Nanobody substitutions at the interface with ferredoxin III

The target was ferredoxin III from Desulfuromonadales.

Target sequence: MAVLTGKTRGGADWTPTFAESIDPEKCIGCGRCYKACSRQVLGPMDIEDEENYSTRMVMSIVAPDNCIGCAGCGVTCPKKCFTFTTLEI

Starting nanobody, numbered sequentially rather than by an antibody scheme: QVQLVESGGALVQPGGSLRLSCAASGFTSSINNMRWYRQAPGKEREWVAGMNSFIGYTSYEDSVKGRFTISRDDARNTVYLQMNSLKPEDTAVYYCNVGPYGEYWGQGTQVTVSS

Here is the predicted structure of the unmutated complex.
């Protein structure tokens, strides 16, 4: 099964990996991934903590089609919340 | 030692305004995740408002939207809750809560809205 691939400017092999999911249980709402994304793929969302009758902010994928597969969001995430996937062609 | 001290709670008439303050001290790094909770007598503590100042995000519980504003003074490490158009149902002890894990709580300040 072939996946989308490319080359760096210097000719090295490169495979874009697209943001697939963010684990809300791990996310601390720091917003580093939001700041790192140049494509407006991510946005804040409020979720309920059912055990504490409280609400907290986490990051979510709001515009997945804008993703270019740079994986910068995963690199900056201090809690390793992201999964990534390749694009089959 | 990390401390959070709320102030500004008072008795006010319906339709009045108050500004609550939460002064933070003892933190070694910037505080970007900040929240206000409240607890009325005989009820569970409930979330009122939250912000992440790093990304410029604020959010509010439905019953306070348009009336309450959460904000921060970066220079003084102080979180505010501006409460306008106060109603009797806003009567509660108000708590600030900070930290990425919500691990730091203040002692609370009493707000009473009564004619």
């Amino acid at each position: 099964m072939a996946v989308l691939t490319g080359k760096t400017r210097g000719g090295a092999d490169w495979t874009p990996t697209f943001a697939e999911s963010i684990d809300p249980e791990k996310c601390i709402g720091c917003g580093r991934c939001y700041k790192a994304c140049s494509r407006q793929v991510l946005g804040p969302m409020d979720i309920e903590d059912e055990e504490n009758y409280s609400t907290r902010m986490v990051m979510s994928i709001v515009a997945p089609d804008n993703c270019i597969g740079c994986a910068g969001c995963g690199v900056t995430c201090p809690k390793k919340c992201f999964t990534f996937t390749t694009l089959e062609i | 030692q990390v401390q959070l001290v709320e102030s500004g709670g008072a008795l006010v008439q319906p339709g009045g305004s108050l500004r609550l303050s939460c002064a933070a001290s003892g933190f070694t790094s910037s505080i970007n995740n900040m929240r206000w909770y409240r607890q009325a007598p005989g009820k569970e503590r409930e979330w009122v408002a939250g912000m992440n100042s790093f990304i410029g995000y604020t959010s509010y519980e439905d019953s306070v939207k348009g009336r309450f504003t959460i904000s921060r003074d970066d220079a003084r490490n102080t979180v505010y809750l501006q409460m306008n158009s106060l109603k009797p149902e806003d009567t509660a002890v108000y708590y600030c809560n900070v930290g990425p894990y919500g691990e730091y709580w203040g002692q609370g300040t009493q707000v009473t809205v009564s004619s």

All structures and binding effects described here were computed, and none was measured.

The first mutant combined N33I in CDR1 with P100D and Y101P in CDR3. Asn33 had hydrogen-bonded to the backbone of target Gly29, Pro100 had touched target Ile28, and Tyr101 had touched target Ile28 and Lys79. Predicted binding surpassed that of the starting design, and this mutant became the parent, the best design so far. Ile33 rested against Gly29, Asp100 formed a salt bridge with target Arg32, and Pro101 made no lasting contact. Binder Asn52 also gained a hydrogen bond to the backbone of target Cys30. The charge pairing plausibly helped, although no substitution was tested alone.

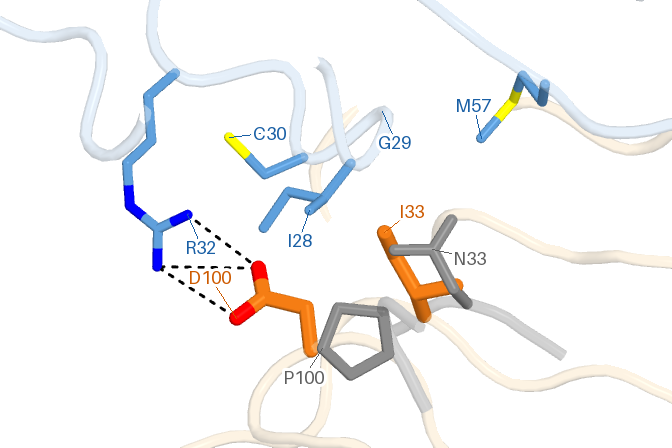
N33I and P100D near target Ile28, Gly29, Cys30 and Arg32, with old side chains gray, new ones orange and target residues blue. Throughout, dashed lines are the polar contacts of just the one model drawn; a bond that most other predictions lack is treated as absent in the text.

Y57M replaced a CDR2 tyrosine that lay against target Pro44 and Met57 and hydrogen-bonded to target Asp46. The mutant's modelled affinity sank below the parent's. Methionine kept both nonpolar contacts but had no hydroxyl to offer Asp46, which probably explained the decline. Binder Ser59 also lost its bond to Asp46, and Ile55 its contact with Pro44.

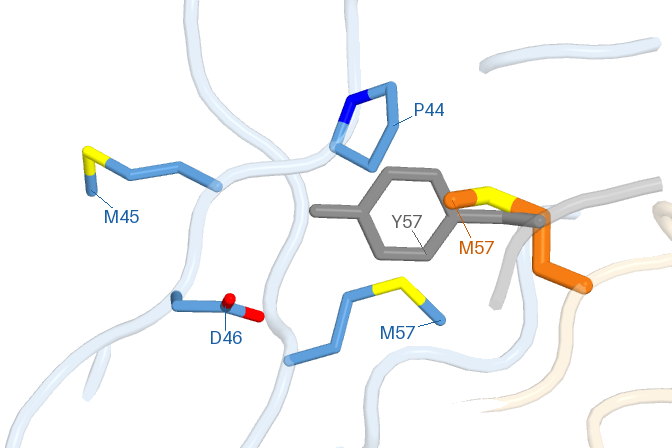
Y57M beside target Pro44, Asp46 and Met57.

N52M changed the CDR2 asparagine that bonded to the backbone of target Gly29 and Cys30 and touched target Met57. When it was introduced, predicted binding improved, and the mutant became the parent. Met52 lay against Gly29, Pro44 and Met57 of the target. Binder Asn32 now bonded to the Cys30 backbone and Ser59 reached Met57, while Phe54 lost touch with target Gly31 and Ile55 with target Lys35. A long, flexible hydrophobic side chain apparently suited this largely nonpolar patch better than a short amide did.

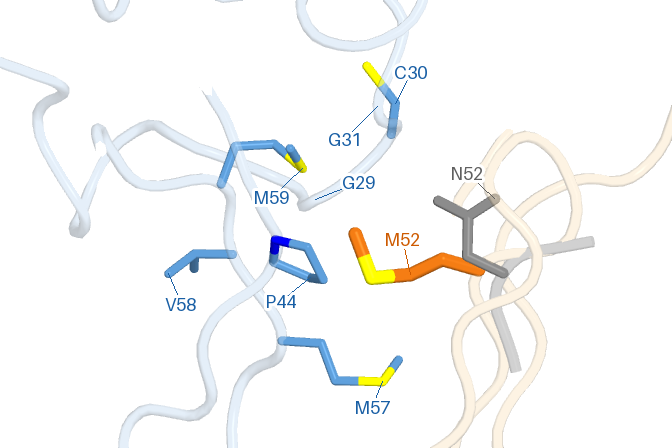
N52M among target Gly29, Cys30, Pro44 and Met57.

I55M altered a CDR2 isoleucine nestled among target Gly31, Tyr34, Pro44 and Met59. The substitution was predicted to disfavor binding. Methionine touched the same residues, so the contacts did not explain the loss. The stiffer, branched isoleucine may simply have fitted better.

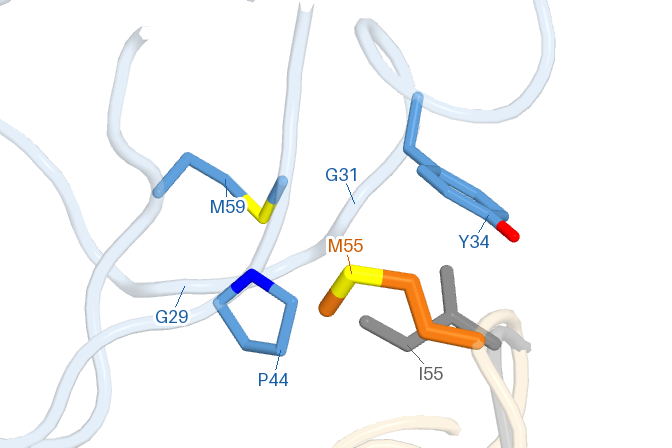
I55M among target Gly31, Tyr34, Pro44 and Met59.

G50S, S59G and D100N were made together. In CDR2, Gly50 had grazed target Met57, and Ser59 had touched it while bonding to target Asp46. Asp100 had contacted target Ile28 and paired with Arg32. Predicted binding trailed the parent's by a wide margin, and the mutant could not be placed reliably on the target. Removing a hydroxyl and a charge may have cost both polar links, though crowding by Ser50 was also possible.

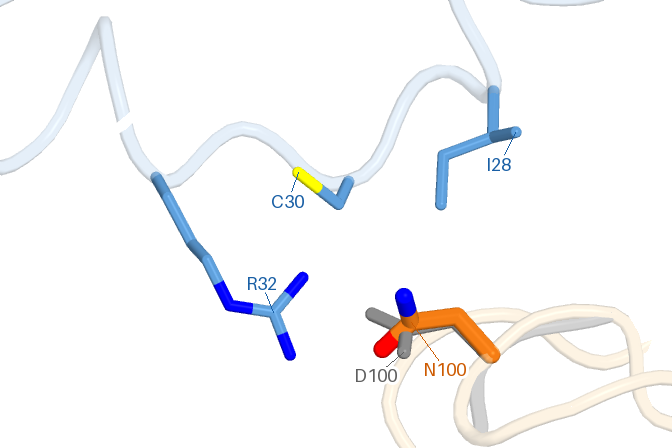
D100N, laid onto the parent's pose, near target Ile28, Cys30 and Arg32.

Another mutant carried I33N, M52A and D100P. Ile33 had covered target Gly29 and Cys30, Met52 had spanned target Gly29, Pro44 and Met57, and Asp100 had held the salt bridge. Its computed affinity fell far below the parent's, and no dependable binding mode emerged. Hydrophobic bulk and charge disappeared together, so the cost could not be assigned to one position.

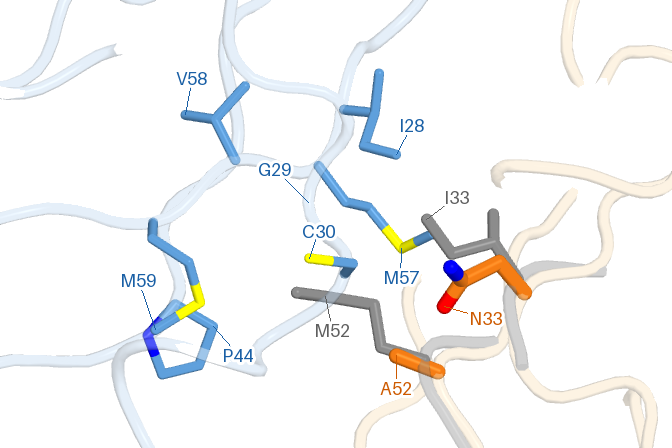
M52A and I33N, laid onto the parent's pose, near target Gly29, Cys30, Pro44 and Met57.

I33N, M52S and D100S changed the same residues, which faced the target's Ile28 to Arg32 stretch and the patch at Pro44 and Met57. With these in place, predicted binding declined steeply and the pose was again uncertain. Small polar serines presumably replaced neither the reach of methionine nor the charge of aspartate.

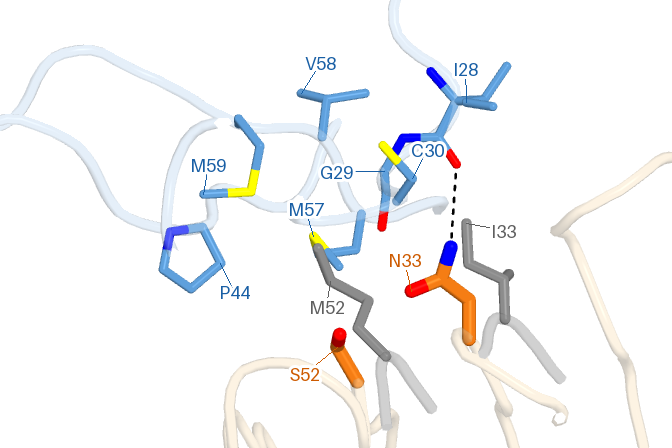
M52S and I33N near target Gly29, Cys30, Pro44 and Met57.

R35H and Y57N paired a CDR1 arginine that had no regular target contact with the tyrosine that touched target Pro44, Asp46 and Met57. Together they strongly disfavored binding in the prediction, leaving no trustworthy complex. Asparagine was probably too short to do the tyrosine's job, although R35H may have contributed.

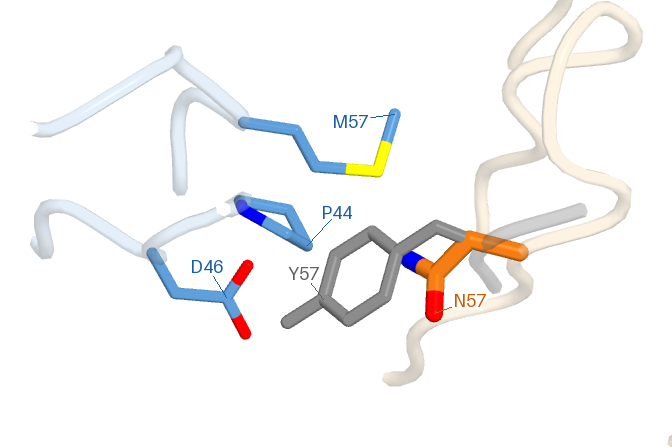
Y57N, laid onto the parent's pose, beside target Pro44, Asp46 and Met57.

Y57E changed only that tyrosine, the hydrogen-bond partner of target Asp46. Modelled binding lagged far behind the parent's, and the nanobody found no convincing position. Glutamate would have brought a negative charge close to Asp46 while removing the ring from Pro44 and Met57, and both effects were likely unfavorable.

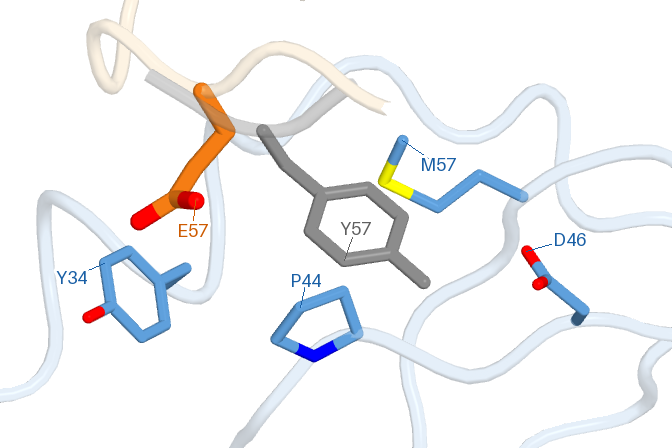
Y57E near target Tyr34, Pro44, Asp46 and Met57.

I33L, M51Y and Y57R came as a set. Ile33 had contacted target Gly29 and Cys30, Met51 in CDR2 had only brushed target Met57, and Tyr57 had bonded to Asp46. The mutant's predicted affinity dropped far below the parent's. The pose shifted, with Leu33 moving to target Ile28 and Tyr51 making no consistent contact. Arg57 lay against Pro44 and Met57 but formed no salt bridge with Asp46. Framework residues Glu44 and Trp47 lost their links to target Tyr53, and new contacts elsewhere apparently did not compensate.

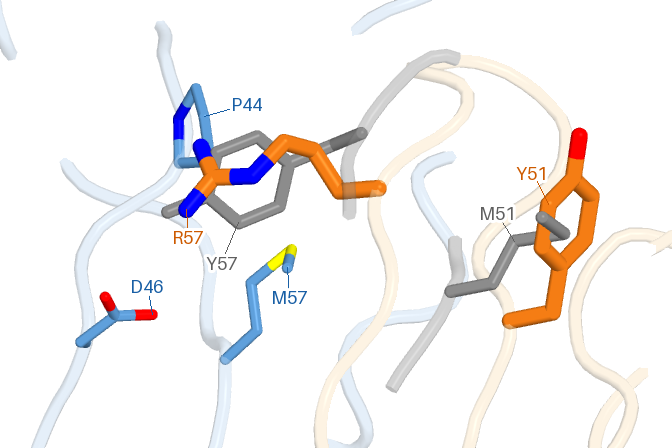
Y57R and M51Y near target Pro44, Asp46 and Met57.

Y57F removed just the hydroxyl through which Tyr57 bonded to target Asp46. On its introduction, predicted binding declined sharply. The ring still rested against Pro44 and Met57, and the hydrogen bond was the only contact lost. This was the clearest evidence that the bond mattered, and it fitted the other replacements here, none of which was seen to keep it.

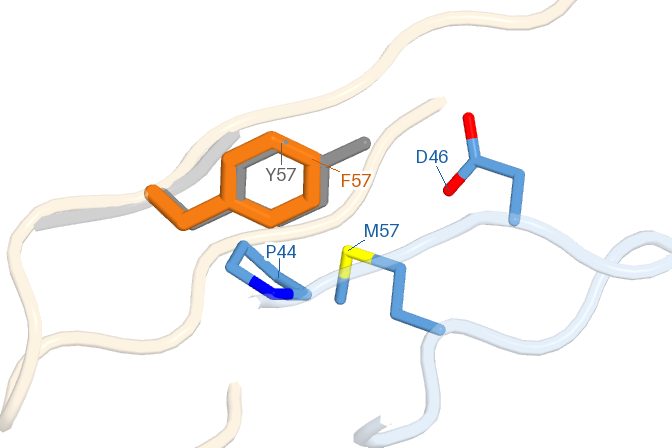
Y57F beside target Pro44, Asp46 and Met57.

I33N, M34V and D100P replaced the isoleucine at target Gly29 and Cys30, a CDR1 methionine with no stable target contact, and the aspartate paired with target Arg32. The combination was computed to disfavor binding. Asn33 bonded to the backbone of target Ile28, Val34 skimmed target Met57, and Pro100 touched Ile28 without a salt bridge. Met52 also slipped off Pro44, and Ser59 off Met57. New backbone hydrogen bonds, including one from Phe54 to target Lys35, seemed a poor exchange for these losses.

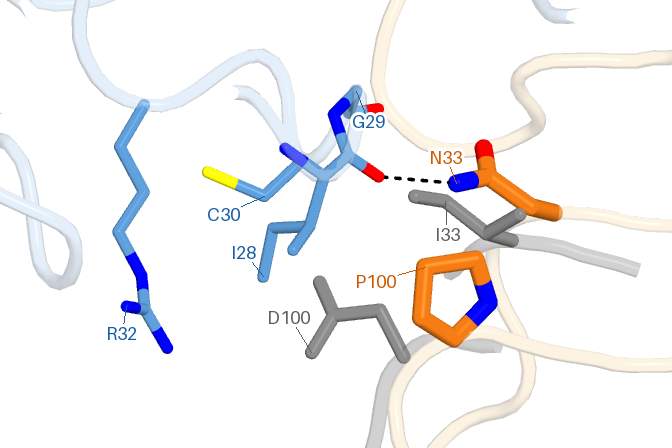
I33N and D100P near target Ile28, Gly29, Cys30 and Arg32.

I33N and D100P, again replacing contacts with target Gly29, Cys30 and Arg32, were then joined by G102S at a CDR3 position with no settled target contact. Predicted binding fell short of the parent's. Asn33 and Pro100 behaved as in the previous mutant, Ser102 stayed out of contact, and Met52 traded target Pro44 for Met59. The shared pair of substitutions was the likely cause. Both mutants suffered less than the one that added M52A to that pair, which suggested that Met52 helped hold the complex together.

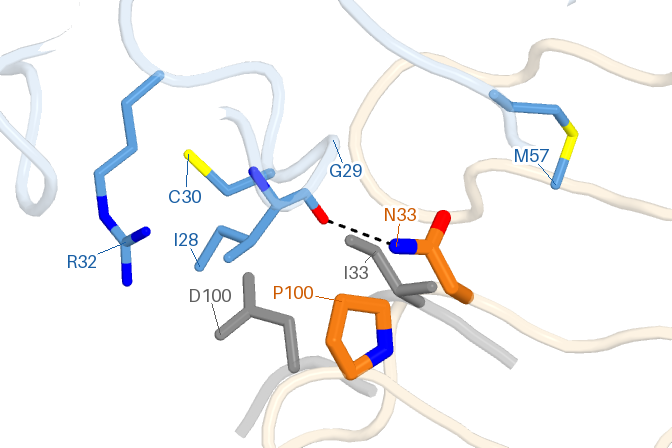
I33N and D100P beside target Ile28, Gly29, Cys30, Arg32 and Met57.

I33N, M52A and G99E changed the two hydrophobic residues around target Gly29 and a CDR3 glycine that had no persistent contact. The mutant's expected affinity sank far below the parent's, and its placement was unresolved. Keeping Asp100 was not enough, probably because so much nonpolar contact had gone, though the new glutamate may also have interfered.

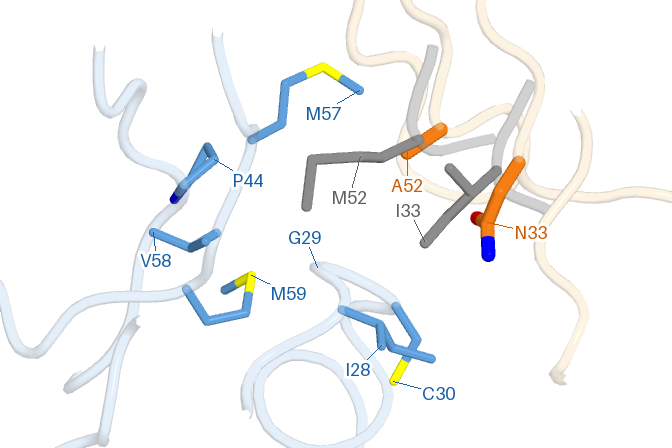
M52A and I33N, laid onto the parent's pose, near target Ile28, Gly29, Pro44 and Met57.

I33V and F54I changed the isoleucine over target Gly29 and Cys30 and a CDR2 phenylalanine that leaned on target Arg32 and Lys35. When both were introduced, predicted binding improved, and this mutant became the parent. Val33 kept the isoleucine's contacts, while Ile54 kept the phenylalanine's and added target Gly31. Met52 reached target Met59 and Asp100 reached Cys30, although Asn32 lost its backbone bond. Smaller branched side chains may have let the loops settle closer to the target, but their separate effects were not tested.

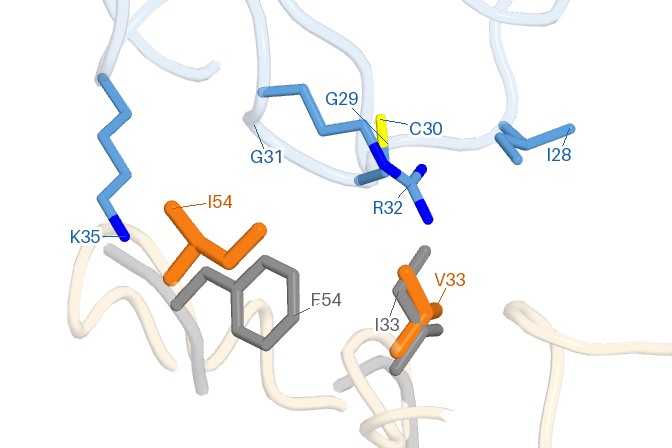
F54I and I33V along target Gly29, Cys30, Gly31, Arg32 and Lys35.

I54F, I55V and D100G followed. Ile54 had touched target Gly31, Arg32 and Lys35, Ile55 had sat among target Gly31, Tyr34, Pro44 and Met59, and Asp100 had contacted Ile28, Cys30 and Arg32. The set heavily disfavored predicted binding and gave no credible pose. Because Phe54 had been tolerated earlier, suspicion fell mainly on the shorter Val55 and the missing charge.

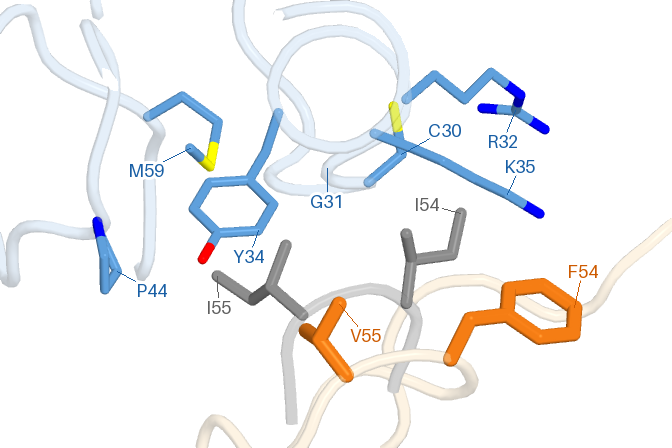
I54F and I55V, laid onto the parent's pose, near target Gly31, Arg32, Tyr34, Lys35 and Pro44.

I54L swapped the isoleucine against target Gly31, Arg32 and Lys35 for its isomer. Predicted binding resembled that of the parent, which was retained. Leucine made the same contacts, suggesting that the exact branching mattered little here.

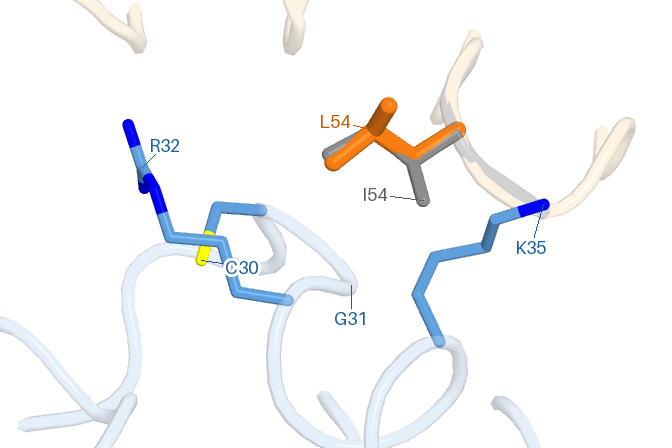
I54L beside target Gly31, Arg32 and Lys35.

V33Y replaced the valine resting on target Gly29 and Cys30. The mutant's modelled affinity dropped below the parent's. Tyr33 instead touched target Ile28 and Met57 and hydrogen-bonded to the Met57 backbone, while Met52 lost Pro44. The ring was probably too large for the valine's place and disturbed the neighboring methionine.

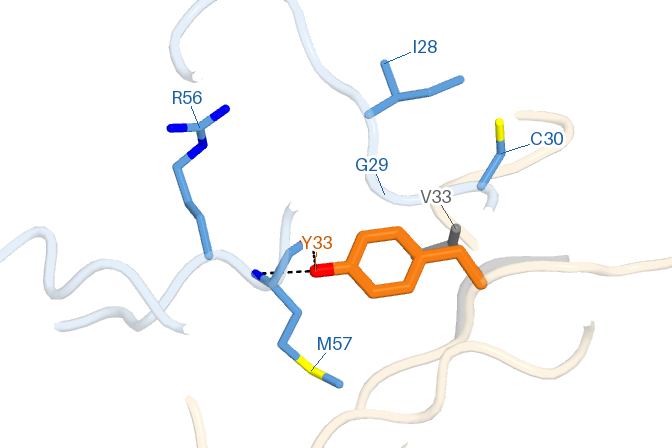
V33Y near target Ile28, Gly29, Cys30 and Met57.

The best design overall was therefore the I33V and F54I mutant, which differed from the start by N33V, N52M, F54I, P100D and Y101P. It was predicted to bind far better than the starting nanobody, with a confidently modelled interface.

Final sequence: QVQLVESGGALVQPGGSLRLSCAASGFTSSINVMRWYRQAPGKEREWVAGMMSIIGYTSYEDSVKGRFTISRDDARNTVYLQMNSLKPEDTAVYYCNVGDPGEYWGQGTQVTVSS

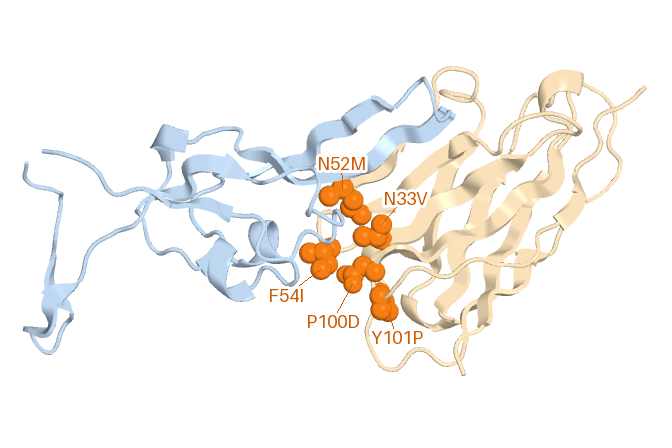
The final complex, with the target pale blue, the binder pale orange and side chains that differ from the start as orange spheres.

The predictions favored a hydrophobic CDR2 supported by polar links on either side. Binder position 52 did best with methionine, spanning target Gly29, Pro44, Met57 and Met59. Position 55 preferred isoleucine near target Tyr34, position 54 accepted isoleucine or leucine against target Arg32 and Lys35, and a compact branched residue at 33 suited target Gly29 and Cys30. Target Asp46 called for tyrosine at 57, accompanied by Ser59, and the best designs paired target Arg32 with Asp100. Framework Glu44, Glu46 and Trp47 completed the interface along target Tyr53 to Thr55. The predictions argued against replacing Tyr57, even with phenylalanine, and against methionine at 55 or tyrosine at 33. They also disfavored combinations that shortened residue 52, returned asparagine to 33 or removed the charge at 100.